# A nanobody against a thiamine-binding protein domain-containing protein

Target, a thiamine-binding protein domain-containing protein: MRLRVEFTTEPFDLDEAPPHALVAREVIEGAELDAVDVGPFGNTVEGGADSVLTAVDALLRKALDAGATRVSLQVNVIGEEEGG

Starting nanobody, numbered sequentially along the chain: QVQLVETGGGLVQAGGSLRLSCAASGRTISTYIMAWFRQAPGTEREFVALIARLDGTYYADSVKGRFVISRDNDKNMAYLQMNSLKSEDTAIYYCGAIERPSGYSKHWEDDIAYWGQGTQVTVSS

Predicted complex (target, then binder):
Amino acid sequence: MRLRVEFTTEPFDLDEAPPHALVAREVIEGAELDAVDVGPFGNTVEGGADSVLTAVDALLRKALDAGATRVSLQVNVIGEEEGG
Amino acid sequence: QVQLVETGGGLVQAGGSLRLSCAASGRTISTYIMAWFRQAPGTEREFVALIARLDGTYYADSVKGRFVISRDNDKNMAYLQMNSLKSEDTAIYYCGAIERPSGYSKHWEDDIAYWGQGTQVTVSS
Repeated sequence: MRLRVEFTTEPFDLDEAPPHALVAREVIEGAELDAVDVGPFGNTVEGGADSVLTAVDALLRKALDAGATRVSLQVNVIGEEEGG
Repeated sequence: QVQLVETGGGLVQAGGSLRLSCAASGRTISTYIMAWFRQAPGTEREFVALIARLDGTYYADSVKGRFVISRDNDKNMAYLQMNSLKSEDTAIYYCGAIERPSGYSKHWEDDIAYWGQGTQVTVSS
């Protein structure tokens, strides 16, 4: 099962990445993911379900620890692993 | 392939309120970051507010606490509620849609994929 997760950590800042955005970026860049897209107003990660969900658990814990007051997520199933 | 039309502009007394609407046609706005910009005569267009795909908001300092951006994806609409209006708020207001922002930058207008035609807001003293 393959997943796409879009997520944000708030509050936003246009001038520089807040600490919670930096730690979330660090988590997803260090994870085994097939696609990573990081922006100031949203992030998108894709990959196998186990990898994505492990990254999501870590980013939630670390972003809240780093001062995020809100984390929003949307999870979509985008396909199945090729059967074997 | 998205068309945006602003409505709700007009003449309003200082201290008053006005709600701008941005109607989208074509694709649903749920996949875009929606933003409002404004331009007064003889000035460059400036950022006012945006609402991200998951509804997080960001405001320019000059409007923070007075303006509220919102969206209704079912109606394919974005809104700007403007309260406690001042003469300095007089401008043409533009709605814009961003598909992929390029990074942490104060020049979000370069990332706008679709612009509306604008609606005039005039605040009288």

Every structure and every effect on binding described here comes from computational prediction rather than measurement.

## CDR3 beside the target's P40

The first variant carries G103Y, at a CDR3 glycine that only grazes the target's P40. Against the target, it is predicted to perform on par with the starting design, which is kept. Y103 packs against the target's V38 and hydrogen-bonds to its backbone. These contacts may merely offset the loss of glycine's backbone freedom.

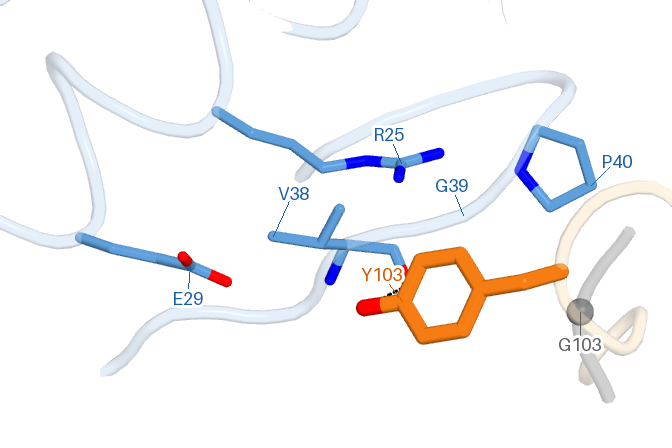
G103Y near the target's V38, G39 and P40, with the old side chain gray, the new one orange and target residues blue. Here and below, any dashes link polar atoms that lie close in one sampled model; the text counts only contacts that most of the models share.

## CDR2 and the target's phenylalanines

A52F enlarges a CDR2 alanine that rests on the target's F12. Relative to the starting design, it is predicted to weaken the association. The model cannot place this variant reliably, so its contacts are unknown. Aromatic rings often pack well together, but a gap that suits a methyl group may have no room for one.

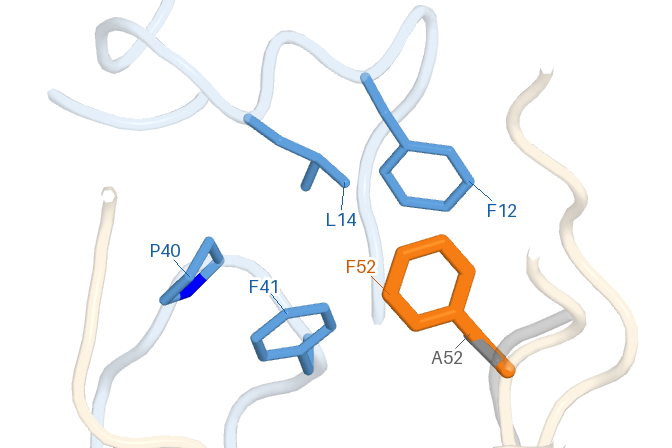
A52F beside the target's F12, L14 and F41.

A52Y+T57W changes the same alanine, along with a threonine that brushes the target's E10 and F12. With both mutations, binding is expected to decrease, and no dependable complex emerges. A second failure with a ring at position 52 fits the idea of crowding, although W57 could also contribute.

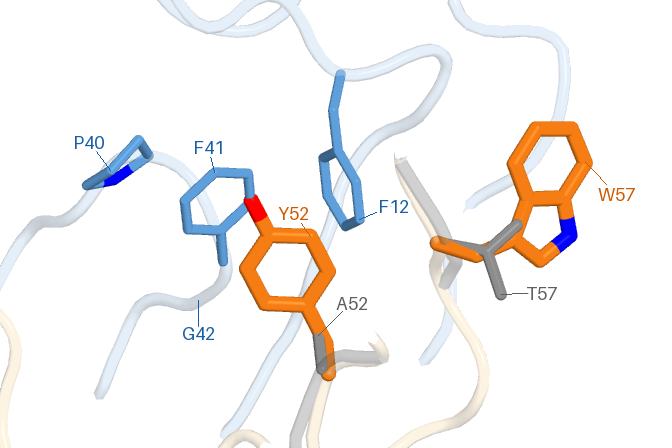
A52Y+T57W laid onto the earlier design's pose, near the target's F12, P40 and F41.

L50W+T57V pairs a different substitution of that threonine with one at L50, which packs against the target's F41. Predicted binding is weaker, and the binder's position is again uncertain. Valine is about the size of threonine, so the bulky tryptophan is the likelier cause, but the pair cannot be separated here.

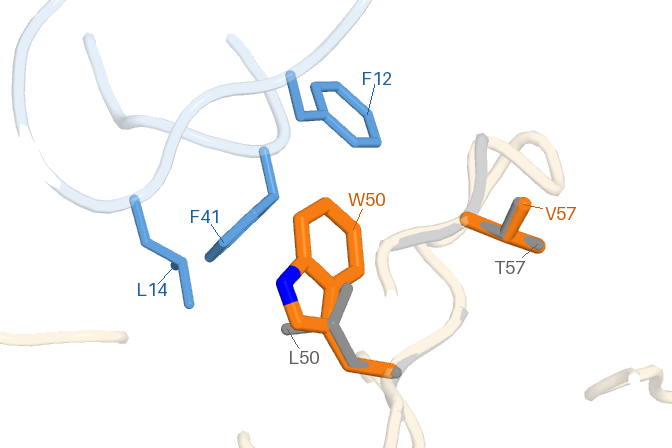
L50W+T57V laid onto the earlier design's pose, near the target's F12, L14 and F41.

In L54Y+G56V, the original leucine lies across the target's strand residues E6, F7, T8, S72 and L73, while the glycine skims its E10 and F12. This variant is predicted to perform worse than the starting design, which remains the best so far. It has no trustworthy binding geometry. Tyrosine may fit the strands poorly, or branched valine may strain the loop.

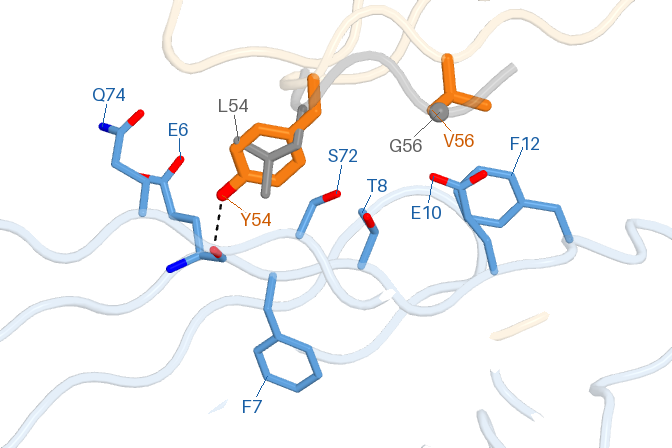
L54Y+G56V with the target's E6, F7, T8, E10, F12 and S72.

## The two loops along the target's E10 to P18 stretch

Y104W+S105G alters neighbors in CDR3. Y104 packs against the target's E16, A17 and P40, and S105 has only a glancing contact with its L14. Relative to the best design so far, the pair is predicted to strengthen the association, and both mutations are carried forward.

W104 keeps the tyrosine's partners, extends to the target's L14, P18, A21, R25 and G39, and hydrogen-bonds to the backbone of its D13. G105 makes backbone-to-backbone hydrogen bonds with the target's L14 and D15. The larger ring probably fills this site more completely, while glycine may let the two backbones approach. Neither mutation can take the credit alone.

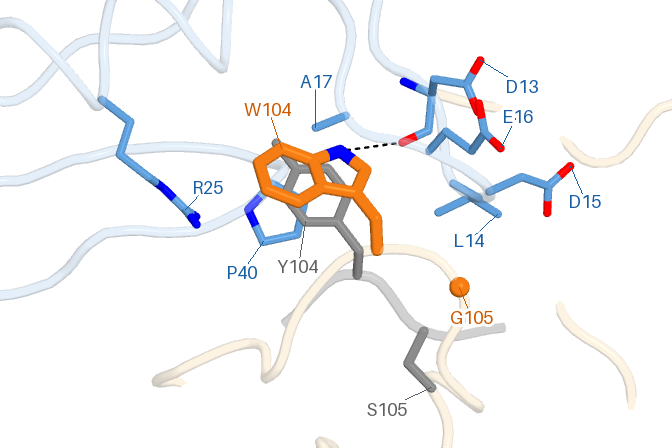
Y104W+S105G among the target's D13, L14, D15, E16, A17, R25 and P40.

L54A+G56M shortens the leucine on the target's strands and adds a long side chain at the glycine near its E10 and F12. Binding is expected to fall far below that of the best design so far, and the model settles on no clear arrangement. Alanine would give up much of leucine's packing, though methionine may do harm of its own.

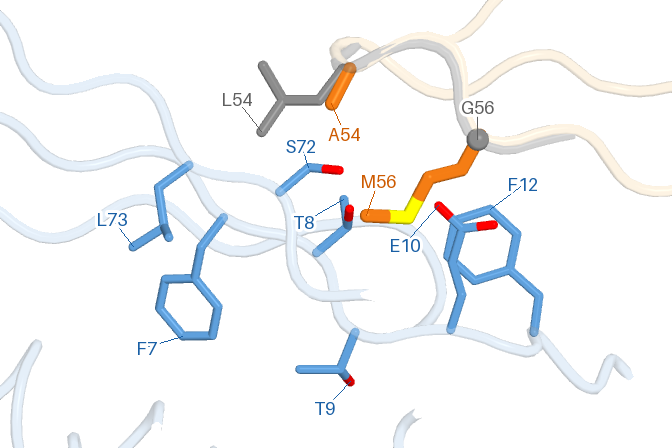
L54A+G56M laid onto the earlier design's pose, near the target's F7, T8, E10, F12, S72 and L73.

E109R reverses the charge of a CDR3 residue that has no persistent contact with the target. Predicted binding is about the same, and the mutation is not kept. R109 finds no lasting partner either. Although the target is acidic, positive charge away from the contact surface appears to offer little.

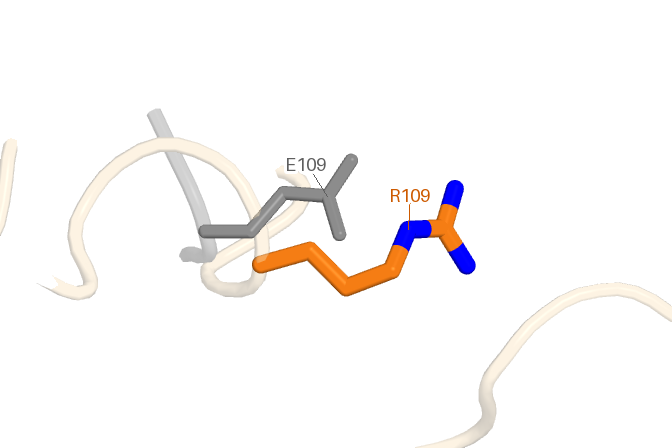
E109R, with no target residue close enough to be drawn.

G56R changes only the glycine that skims the target's E10 and F12. The variant is predicted to perform worse than the best design so far. R56 forms a salt bridge with E10 and packs on F12, but it also approaches the target's positively charged R70.

Other contacts shift too. The binder's R53 gains contacts with the target's F41, G42 and T44, while the binder's F47, A52 and P101 lose their packing on the target's L14, F12 and P40, respectively. Repulsion and lost packing plausibly outweigh the salt bridge, which shows why a new contact must be judged with the whole interface.

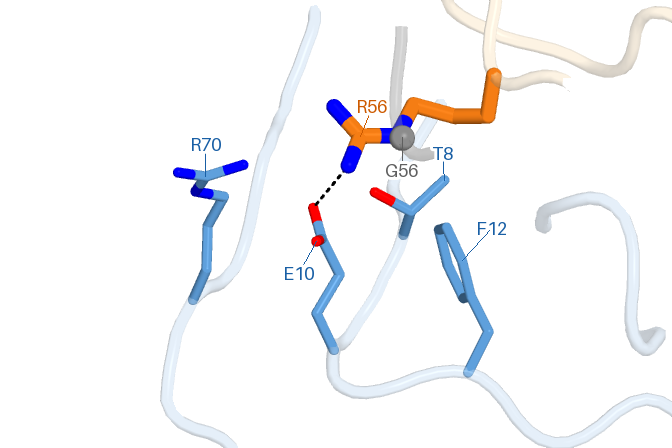
G56R with the target's T8, E10, F12 and R70.

## CDR3 along the target's D37 to F41 segment

P101S replaces a proline that packs against the target's P40 and F41. Relative to the best design so far, it is predicted to leave the association essentially unchanged, so proline stays. S101 makes only light contacts from the target's D37 to P40, while the binder's W104 gains packing on the target's D15, perhaps compensating.

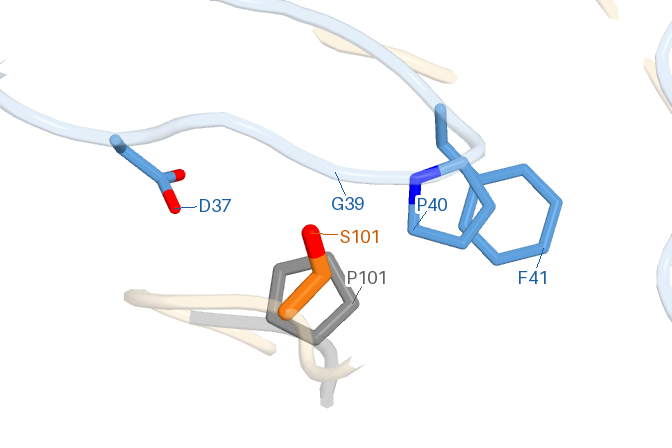
P101S beside the target's D37, G39, P40 and F41.

R100N changes an arginine that formed a salt bridge with the target's D37 in the starting design, but now merely brushes its V36 and D37. With this mutation, binding is expected to increase, and the variant becomes the best design so far. N100 also touches D37 only lightly, so the contacts do not explain the gain. A short polar side chain may be easier to accommodate than a long, flexible one that has lost its partner.

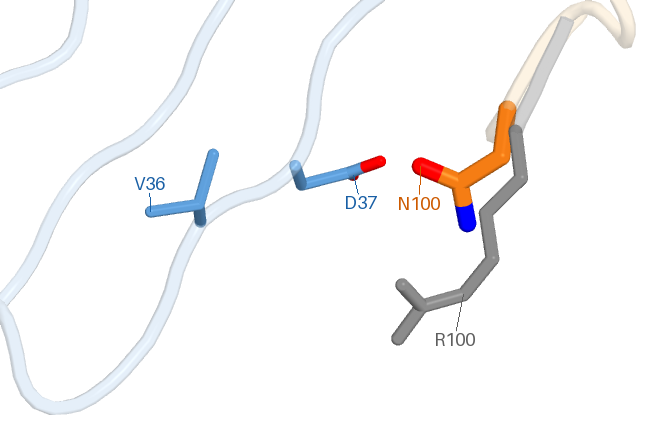
R100N next to the target's V36 and D37.

W104K replaces the tryptophan that hydrogen-bonds to the target's D13 backbone and packs against its L14, E16, A17, P18, A21, R25 and P40. Predicted binding is far weaker, and the binder can no longer be placed reliably. Lysine might seem suited to the acidic residues nearby, but this site appears to need a broad, flat ring more than an opposite charge.

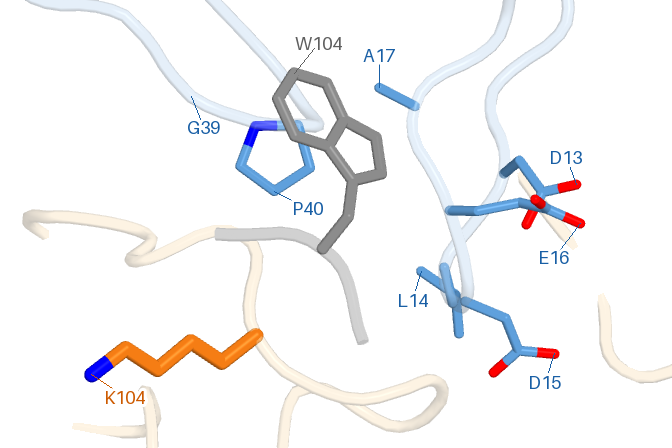
W104K laid onto the earlier design's pose, among the target's D13, L14, D15, E16, A17 and P40.

## CDR2 across the strands and the F12 loop

L54Y now appears alone, at the leucine packed against the target's E6, F7, S72 and L73. The variant is predicted to perform far worse than the best design so far, with no well-defined complex. Tyrosine is therefore enough to cause a predicted loss without a change at position 56. Its long, rigid ring probably cannot follow the strand surface as leucine does.

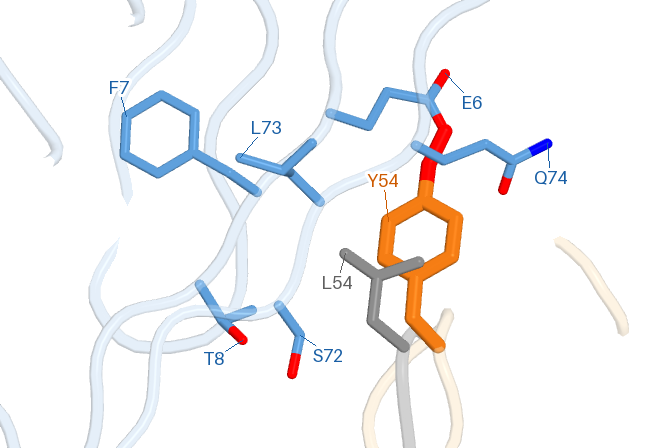
L54Y against the target's E6, F7, T8, S72, L73 and Q74.

Y58A trims a tyrosine that packs against the target's F12, D13 and L14. Relative to the best design so far, it is predicted to strengthen the association, and it is carried forward. A58 retains only the F12 contact. Elsewhere, the binder's W104 gains packing on the target's D15, and the binder's W108 loses the target's L14. These contacts do not clearly explain the gain, but removing the ring may let the target's loop settle more comfortably against CDR3.

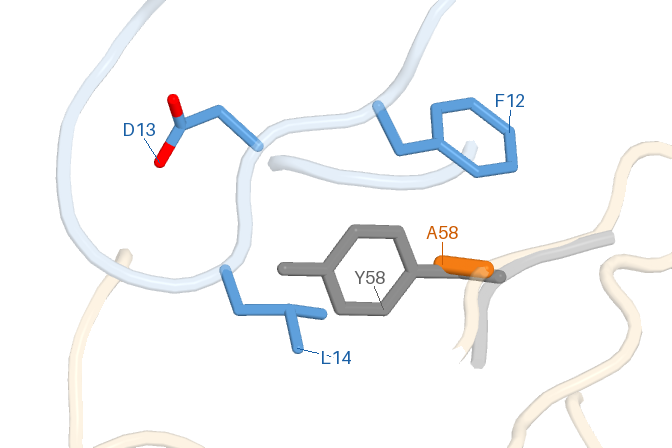
Y58A beside the target's F12, D13 and L14.

L50W+W108V changes two residues that pack against the target's F41, with L50 also touching its F12. With both mutations, binding is expected to drop sharply, and the model offers no credible placement. Adding bulk at one position while removing it at the other probably disrupts the fit around F41. Both variants containing L50W fare poorly, but neither isolates it.

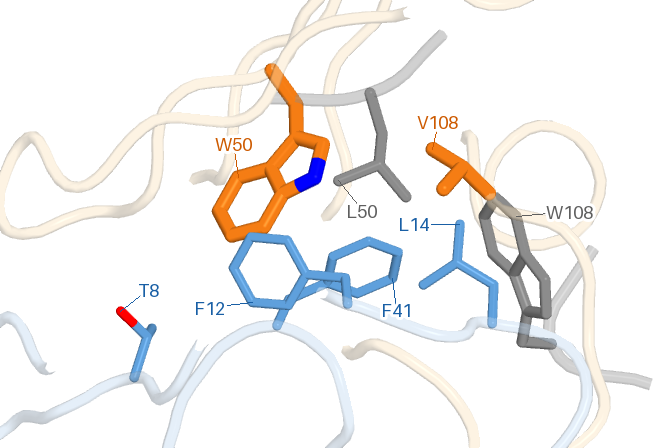
L50W+W108V with the target's T8, F12, L14 and F41.

## CDR3 from its base to the target's P40

A113D introduces a charge at a CDR3 position with no sustained target contact. Predicted binding is weaker than for the best design so far. D113 also stays clear of the target, so contacts give no explanation. Aspartate might disturb the loop's shape or be disfavored near an acidic protein.

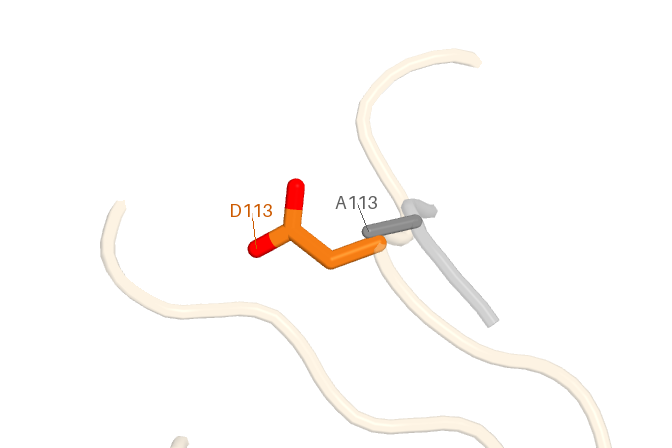
A113D, with no target residue near enough to be shown.

G103A adds a methyl group to the glycine that grazes the target's P40. The variant is predicted to perform worse than the best design so far. A103 likewise only grazes P40, so it may restrict the backbone for nothing in return. The earlier tyrosine, in a different background, at least made new contacts that could repay such a cost.

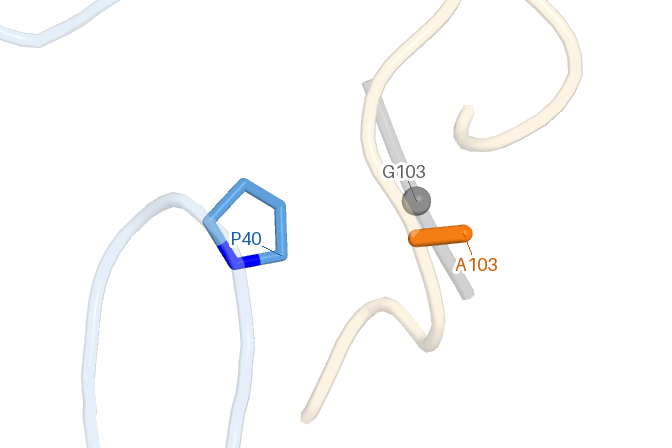
G103A beside the target's P40.

P101S returns in a design that now contains R100N and Y58A, with the proline still packed against the target's P40 and F41. Relative to the best design so far, it is predicted to weaken the association and is not kept. S101 makes only faint contacts from the target's D37 to F41. The binder's N100 also loses a hydrogen bond to the target's D37, seen in the model of the current best design. Proline may help position that asparagine, which would explain why the same mutation was tolerated beside arginine.

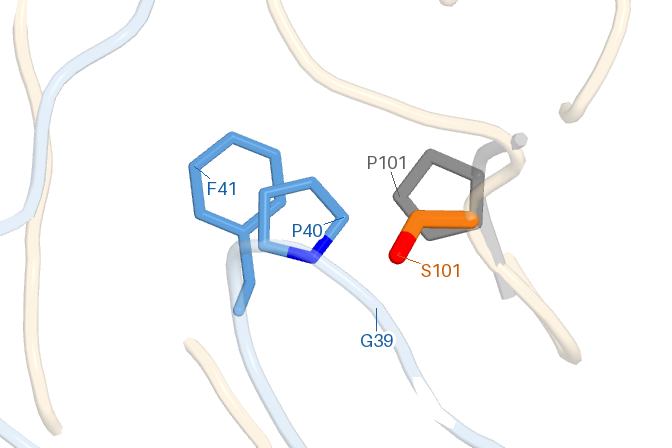
P101S near the target's G39, P40 and F41.

## What the target wants from a binder

The best design overall carries Y58A+R100N+Y104W+S105G. It is predicted to bind far better than the starting nanobody, and its interface is modelled with confidence.

Its sequence is: QVQLVETGGGLVQAGGSLRLSCAASGRTISTYIMAWFRQAPGTEREFVALIARLDGTAYADSVKGRFVISRDNDKNMAYLQMNSLKSEDTAIYYCGAIENPSGWGKHWEDDIAYWGQGTQVTVSS

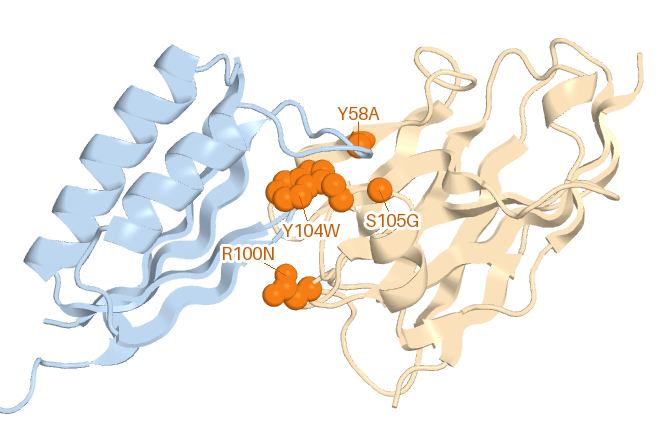
The whole final complex, with the target pale blue, the binder pale orange and side chains that differ from the start shown as orange spheres.

The predictions favor a large aromatic residue at binder position 104, where tryptophan packs between the target's L14 to P18 stretch and its R25 and P40. Alongside it, G105 hydrogen-bonds to the target's L14 backbone, suggesting that the binder should offer backbone as well as side-chain partners to this loop.

Around the target's F12 and F41, they favor closely fitted hydrophobic residues: the binder's I33, L50, A52, P101 and W108, with a small alanine at 58. Framework residue F47 covers the target's L14. On the target's strands, leucine is preferred at binder position 54, next to the binder's R53, which forms a salt bridge with the target's E6. Opposite the target's D37, asparagine is favored over arginine at position 100.

The predictions argue against aromatic rings at binder positions 52 and 54, lysine at 104 and aspartate at 113, and for keeping glycine at 56 and 103. None of the added charges improves predicted binding, so shape and backbone hydrogen bonds appear to be better guides than the target's overall acidity.